# Fitting a minibinder to a pyrophosphokinase, mutant by mutant

A lone cysteine sits at the end of a helix in our target site, among a mixture of charged, polar and hydrophobic neighbours. The protein is 2-amino-4-hydroxy-6-hydroxymethyldihydropteridine pyrophosphokinase, a folate biosynthesis enzyme, here from Gammaproteobacteria. Facing it is an 82-residue minibinder. Every structure and binding effect below is computed rather than measured.

Target sequence: MTGFFVDVWVSIGSNLASEIGPPEEIISLAVTELKCLSRSGFEVSSLFWSAPIDCRPDCPDFLNAMVRMDVEDRIRPESFLKSLQAVEKQFGRVRGTLRNAARTLDLDLICWGRLIRNSPNLLLPHPRAHKRAFVLVPMVEIDPKFRLPGFDQSIGEQLASLSGDTRLERLTL

Starting binder: QRIRQIIIYPTAGDSYLVFVADKERKEATVFLYNPKTKKKKKGKMPLEEFKKELKEFKEERGKNPEKVFEKAKDVKEFKIKN

Predicted complex (target, then binder):
């Protein structure tokens, strides 16, 4: 390891419009906030969408993206998580909304370098990342050979081993 | 496969030009967004015009973000409320 930076992966999701606009526009401004928290390396995946599993006729599609970013290693992962929560709040995670099935913005910390953490307030890598196509698909677009901490398989191999109908589509026609 | 991409460029000030390019619709949504003040300006433009404006913006080293919006349509300004 060469530096004073930690390799961080953040998953982004949205399926509810706000005053900012539709989910893709909310995500774009959230990515800009994450860019401000980064130091040197910063990569963002394409946007991917899927129909929600338990969809009503008026349920909007879920959009997901992934950010891979360099963060100063002096920053504690717990402090960074609080920064993610502040961005979520800024972009319209409305307390008091009775419908918890739709989210204006979700930011999930997936990896913090190679750290494995099992504390009450921080689980790293995210414990379900390896089972979720909406996490793995955009990660594989960025780096298919990446390995989650604690796993021998690459995320490309993990994605290939997911069975069944785990469809994600890029945001295209 | 067509993909929508997010492109973010710093301005000379505290703001960022943020583009959401849609290759299938041949269109880009453009924002001028200040993460400190939370002010945002939004517009849309054809993808060909976006490419031209982005090139010129880079050549001017981020000094003239408002000039990008001269070619945009449906220009709106937003403030985030509680």
């Amino acid at each position: 390891m060469t530096g004073f930076f930690v390799d961080v992966w953040v998953s982004i999701g949205s399926n509810l419009a706000s005053e900012i606009g539709p989910p893709e526009e909310i995500i774009s401004l959230a990515v800009t906030e994450l860019k401000c928290l980064s130091r040197s390396g910063f990569e963002v995946s394409s946007l991917f969408w899927s129909a929600p599993i338990d969809c009503r006729p008026d349920c909007p599609d879920f959009l997901n993206a992934m950010v891979r970013m360099d963060v100063e290693d002096r920053i504690r992962p717990e402090s960074f998580l609080k920064s993610l929560q502040a961005v979520e709040k800024q972009f319209g995670r409305v307390r008091g909304t009775l419908r918890n099935a739709a989210r204006t913005l979700d930011l999930d910390l997936i990896c913090w370098g190679r750290l494995i953490r099992n504390s009450p307030n921080l689980l790293l890598p995210h414990p379900r990342a390896h089972k979720r196509a909406f996490v793995l698909v955009p990660m594989v677009e960025i780096d298919p050979k990446f390995r989650l901490p604690g796993f021998d398989q690459s995320i490309g191999e993990q994605l290939a081993s997911l069975s069944g109908d785990t469809r994600l589509e890029r945001l295209t026609l | 496969q067509r993909i929508r991409q997010i492109i973010i460029y710093p301005t000379a000030g505290d703001s960022y030009l943020v583009f959401v390019a849609d290759k299938e619709r041949k269109e880009a949504t453009v924002f001028l967004y200040n993460p400190k003040t939370k002010k945002k300006k939004k517009g849309k433009m054809p993808l060909e015009e976006f490419k031209k404006e982005l090139k010129e913006f880079k050549e001017e080293r981020g000094k003239n973000p408002e000039k990008v919006f001269e070619k945009a349509k449906d220009v709106k300004e937003f403030k985030i409320k509680n």

Each mutant is built on the current lead, the best design so far, and compared with it.

## Y16F

Problem: Does binder Tyr16, on strand 2, need the hydroxyl that Y16F removes?

Solution: Predicted binding is about the same, so the starting design remains the current lead. Both rings lie against target Thr32, Lys35 and Cys36, which suggests that the ring matters more than its hydroxyl.

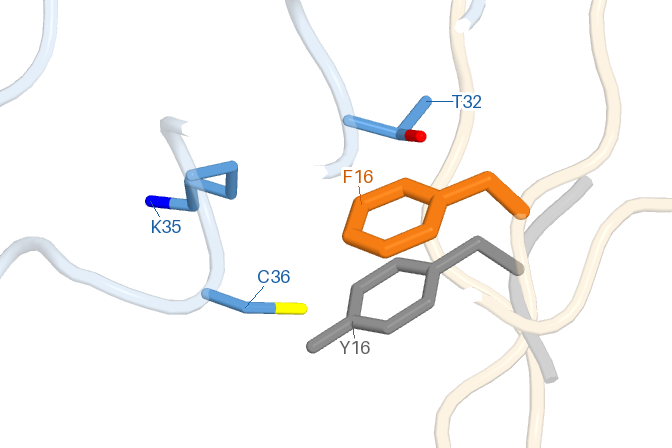
Y16F beside target Thr32, Lys35 and Cys36, with the old side chain gray, the new one orange and target residues blue. Dashes in these pictures mark polar contacts in a single prediction; the description keeps to bonds found in a majority of the models.

## E24Y

Problem: What happens when E24Y trades a charge for an aromatic ring in a binder loop?

Solution: The mutation has little effect on predicted binding and is set aside. Neither glutamate nor tyrosine makes lasting contact with the target from here.

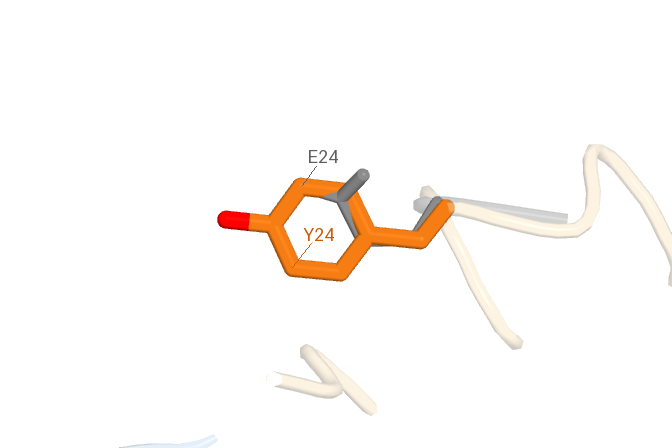
E24Y, with the old binder laid onto the new pose and no target residue close enough to draw.

## T29G

Problem: T29G removes a side chain from binder strand 3. How does the design fare?

Solution: T29G is predicted to impair binding, so threonine stays. Binder Thr29 only grazes target Glu25, yet the mutant cannot be placed reliably on the target, leaving its contacts uncertain. Glycine is flexible and a poor strand former, so the cost may lie in a less stable sheet.

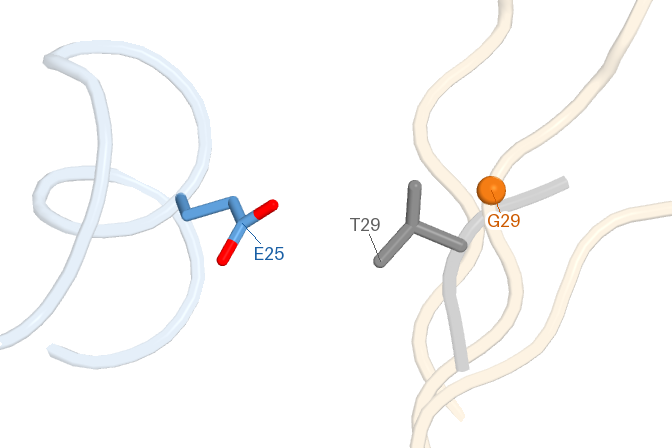
T29G beside target Glu25.

## V20L

Problem: What does V20L do by lengthening a hydrophobic side chain on binder strand 2?

Solution: It is predicted to improve binding, and the mutant becomes the current lead. Valine just brushes target Glu24 and Ser28, whereas leucine rests against Glu24 and Glu25. Even glutamate has a nonpolar stem, and the longer side chain probably covers those stems better. Elsewhere, binder Arg2 gains contact with target Trp49, while binder Val18 loses target Ser28.

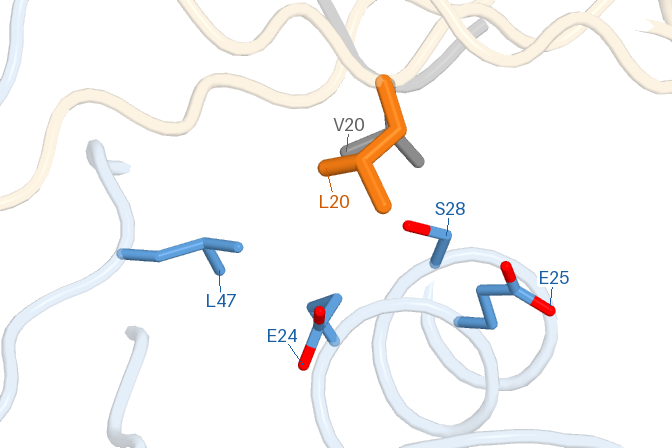
V20L among target Glu24, Glu25, Ser28 and Leu47.

## R4L

Problem: R4L replaces a positive charge on binder strand 1 with a hydrocarbon side chain. Which suits this position?

Solution: Leucine is predicted to improve binding greatly, and R4L is carried forward. Binder Arg4 forms a salt bridge with target Glu24 and touches Leu47 and Leu171. Leucine gives up the bridge but sits against Glu24 and Leu47, and its backbone now hydrogen-bonds to the backbone of Leu47. Nearby, binder Gln5 gains a hydrogen bond to target Ser46, and binder Ile3 meets target Leu173, although the Trp49 contact goes.

Leucine probably lets the strand settle closer to this target loop. An exposed salt bridge competes with water and can be worth less than a snug backbone pairing.

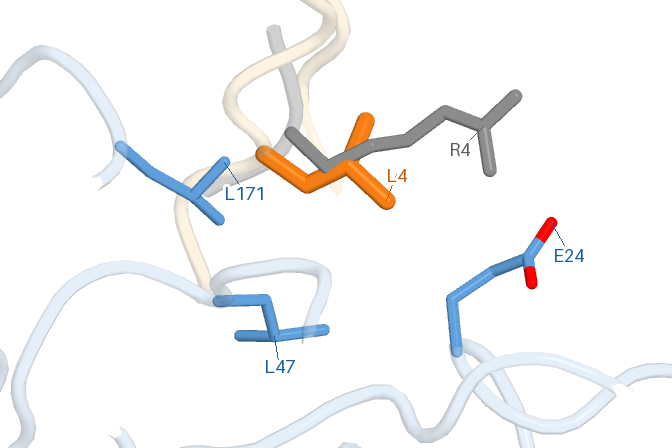
R4L with target Glu24, Leu47 and Leu171.

## Y33L

Problem: Can leucine stand in for tyrosine on binder strand 3, as in Y33L?

Solution: This mutation is predicted to impair binding severely and is dropped. Binder Tyr33 lies across target Leu29, Thr32 and Glu33 and hydrogen-bonds to Glu33 and Gln90. Leucine, shorter and without a polar tip, keeps only Thr32. In this design, the tyrosine appears to tie the binder to two target helices at once.

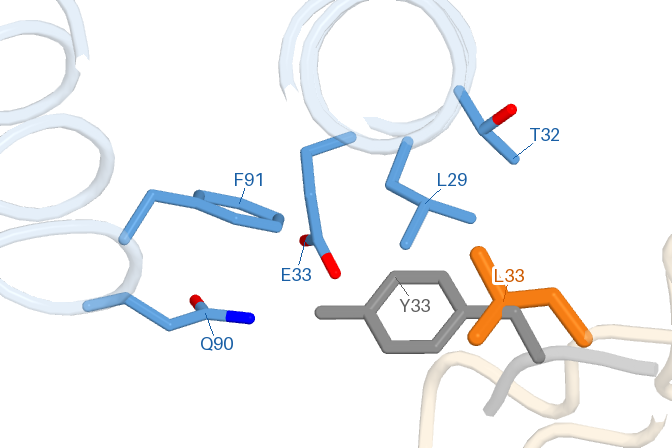
Y33L with target Leu29, Thr32, Glu33, Gln90 and Phe91.

## K23F/K40V

Problem: K23F/K40V replaces two binder lysines, in a loop and on strand 4, with hydrophobic residues. What follows?

Solution: Together they are predicted to improve binding, and both join the current lead. Binder position 23 has no stable contact before or after. Binder Lys40 hydrogen-bonds to the backbone of target Ile20 and touches Leu29; valine keeps only Leu29. The hydrogen bond from binder Gln5 to target Ser46 also disappears.

These contacts do not explain the gain. Valine favors strands and suits a leucine neighbour, but neither mutation is tested alone, so neither can take the credit.

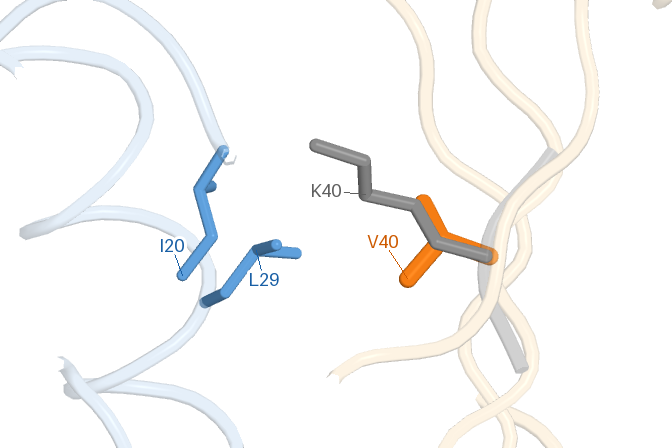
K40V beside target Ile20 and Leu29.

## I6V

Problem: How much does it matter when I6V trims one carbon from a side chain on binder strand 1?

Solution: Predicted binding hardly moves, and isoleucine stays. Valine loses target Ile27 but holds on to Ser28 and Leu47, which seems to be enough.

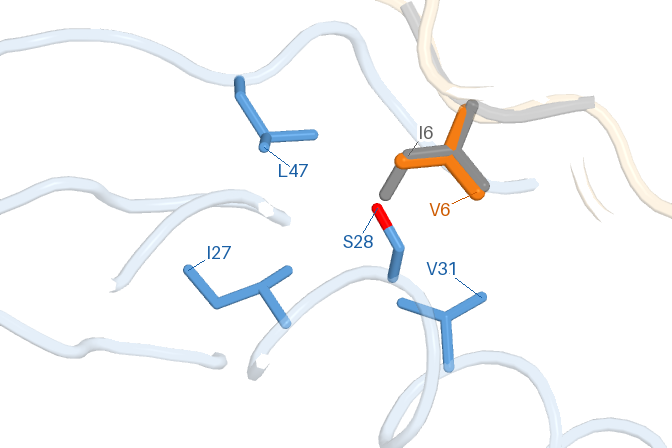
I6V among target Ile27, Ser28, Val31 and Leu47.

## R2M

Problem: What comes of R2M, which removes a charge from the binder's N-terminal loop?

Solution: The mutant is predicted to bind about as well as the current lead and is not kept. Methionine reaches target Trp49, whereas arginine has no steady partner in this design. An added contact near a presumably mobile chain end need not add much.

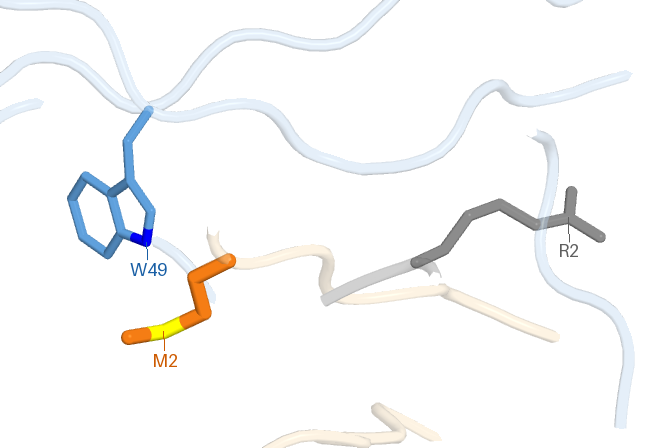
R2M near target Trp49, with the old binder laid onto the new pose.

## K38G

Problem: K38G strips a lysine side chain from binder strand 4. What is the effect?

Solution: Binding is predicted to be essentially unchanged, and the current lead stands. Binder Lys38 makes a salt bridge with target Glu33 and a hydrogen bond with Gln90, while glycine makes no lasting contact. Those polar links may barely repay the cost of ordering a long side chain and displacing its water.

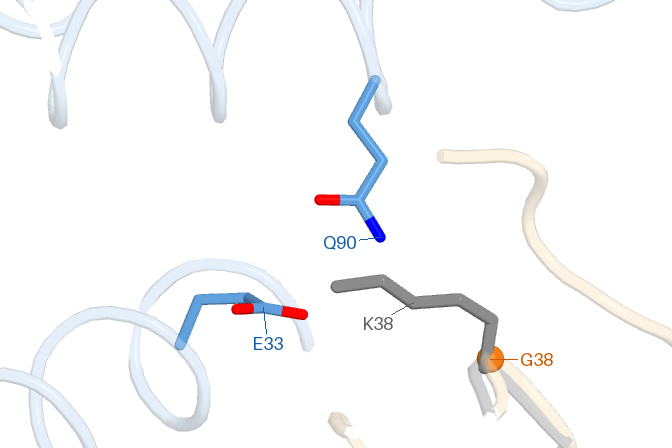
K38G with target Glu33 and Gln90.

## L20N

Problem: How does a polar side chain of similar size compare when L20N puts it on binder strand 2?

Solution: Asparagine is predicted to impair binding, so leucine remains. The new side chain hydrogen-bonds to target Ser28 and the backbone of Glu24, and still touches Glu24, but loses Glu25. Valine also misses Glu25, so nonpolar coverage of both glutamates may be what sets leucine apart. The new hydrogen bonds may merely replace those made with water.

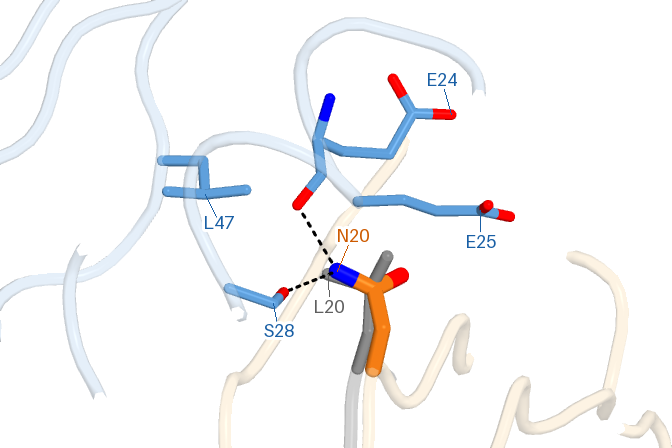
L20N among target Glu24, Glu25, Ser28 and Leu47.

## Q1M

Problem: Q1M makes the binder's first residue hydrophobic. Does that change anything?

Solution: No real difference in binding is predicted, and glutamine stays. Neither residue settles on the target. Binder Lys42 exchanges packing against target Glu25 for a hydrogen bond to the Ile20 backbone, with no evident net effect.

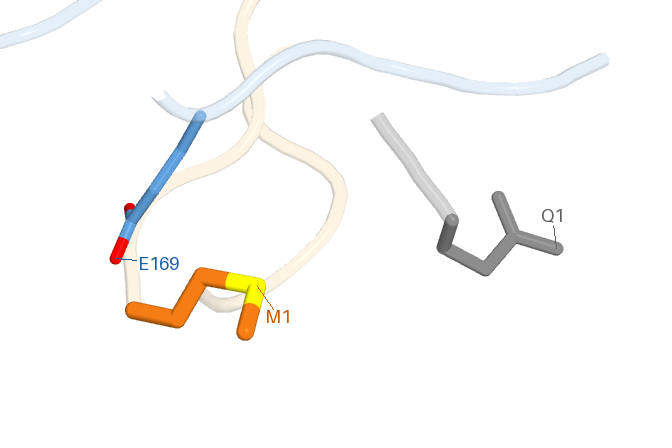
Q1M near target Glu169, with the old binder laid onto the new pose.

## F19V/P35R

Problem: F19V/P35R shrinks a side chain on binder strand 2 and swaps a loop proline for arginine. How does the pair do?

Solution: The pair is predicted to improve binding, giving a new current lead. Binder position 19 stays out of the interface, and arginine touches target Cys36 just as proline does.

The contact changes lie elsewhere. Binder Ile6, Ile8 and Thr29 pick up target Val31, Lys35 and Glu25, respectively. Binder Tyr33 leaves target Leu29, and both it and binder Lys38 lose their hydrogen bonds to target Gln90. The sheet may be reseating along the helix, though the effect cannot be assigned to either mutation.

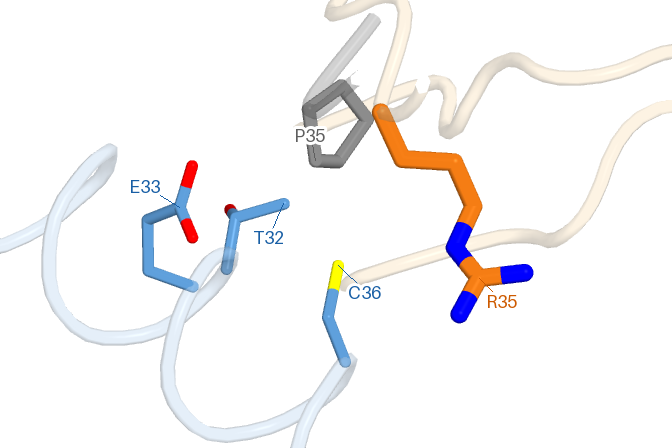
P35R beside target Thr32, Glu33 and Cys36.

## Y33L in a different background

Problem: What does Y33L do now that the binder carries K23F/K40V and F19V/P35R?

Solution: This time predicted binding holds about level, and tyrosine is retained. Leucine again touches only target Thr32, but there is less to lose: binder Tyr33 now contacts just Thr32 and Glu33, with a hydrogen bond to the latter. The earlier penalty may therefore have come from losing target Leu29 and Gln90. A mutation's effect depends on the design around it.

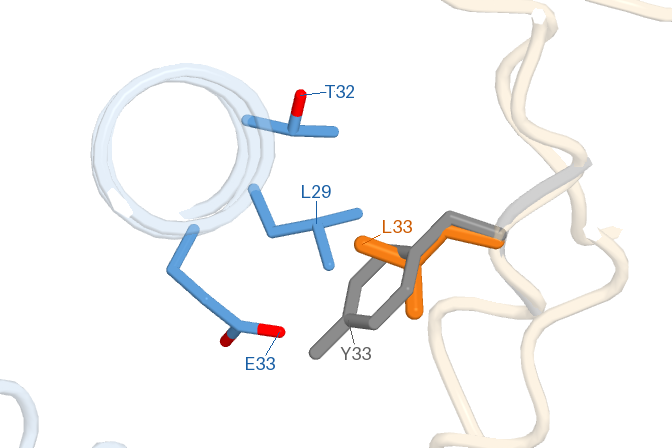
Y33L with target Leu29, Thr32 and Glu33.

## I6Y

Problem: What happens when I6Y places an aromatic ring on binder strand 1?

Solution: The ring is predicted to impair binding sharply, and the mutant is discarded. Binder Ile6 nestles among target Ile27, Ser28, Val31 and Leu47. Tyrosine keeps Val31 and Leu47, reaches Val44 and hydrogen-bonds to the Ser45 backbone, but the whole binder moves. Binder Leu4 loses both its packing and its backbone pairing with target Leu47.

Since the smaller valine is tolerated, the likely trouble is bulk: making room for the ring seems to pull the strand out of place.

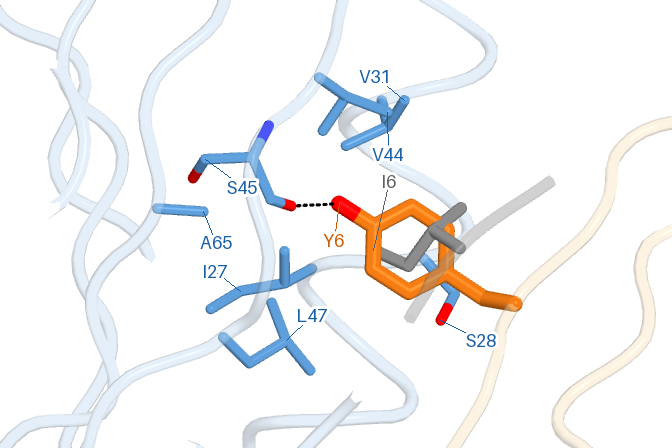
I6Y among target Ile27, Ser28, Val31, Val44, Ser45 and Leu47.

## I80V

Problem: I80V shortens a side chain in the binder's C-terminal loop. How does it compare?

Solution: The mutation is roughly neutral for predicted binding and is not adopted. Isoleucine spans target Ile20, Gln90 and Phe91, while valine reaches only Phe91. Binder Thr29 and Lys44 also lose their contacts with target Glu25, so this part of the interface appears to have some slack.

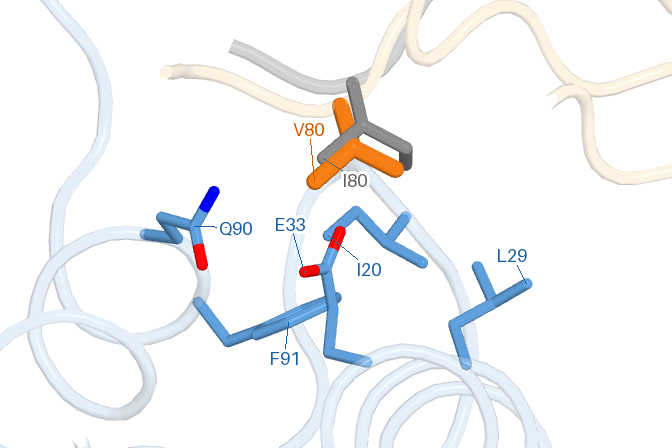
I80V with target Ile20, Leu29, Glu33, Gln90 and Phe91.

## The resulting design

The best design overall is the F19V/P35R mutant, which carries R4L/F19V/V20L/K23F/P35R/K40V relative to the start. Together these mutations are predicted to improve binding greatly, and the interface is modelled with confidence.

Final binder: QRILQIIIYPTAGDSYLVVLADFERKEATVFLYNRKTKKVKKGKMPLEEFKKELKEFKEERGKNPEKVFEKAKDVKEFKIKN

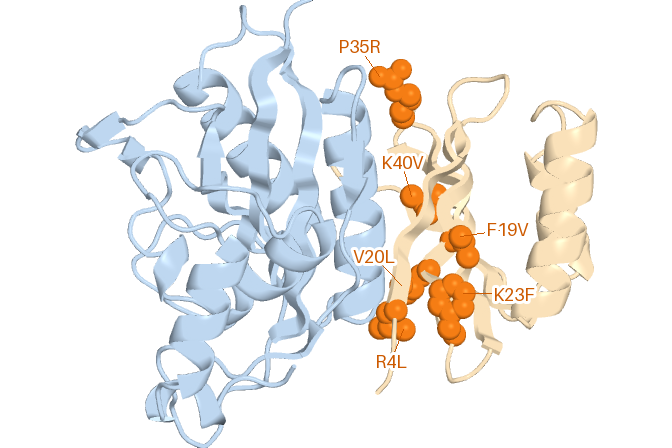
The whole final complex, with the target pale blue, the binder pale orange and side chains that differ from the start as orange spheres.

## What this target wants

The predictions favor a largely hydrophobic sheet laid along the target helix from Glu24 to Cys36. At binder position 4, they prefer leucine to arginine, with the backbone paired to target Leu47. Position 6 suits a compact branched residue, isoleucine or valine, and position 20 suits a leucine that covers target Glu24 and Glu25.

Binder Ile8, Val18 and Phe31 also line the helix, though none is varied here, and either tyrosine or phenylalanine serves at position 16. Tyrosine is the safer choice at binder position 33, especially when it reaches target Leu29 and Gln90. Binder Val40 and Arg35 are supported only alongside their partner mutations.

The predictions argue against a bulky ring at binder position 6, asparagine at 20 and glycine at 29. On this surface, they reward close nonpolar fit and an undisturbed backbone pairing more reliably than extra side-chain hydrogen bonds or salt bridges.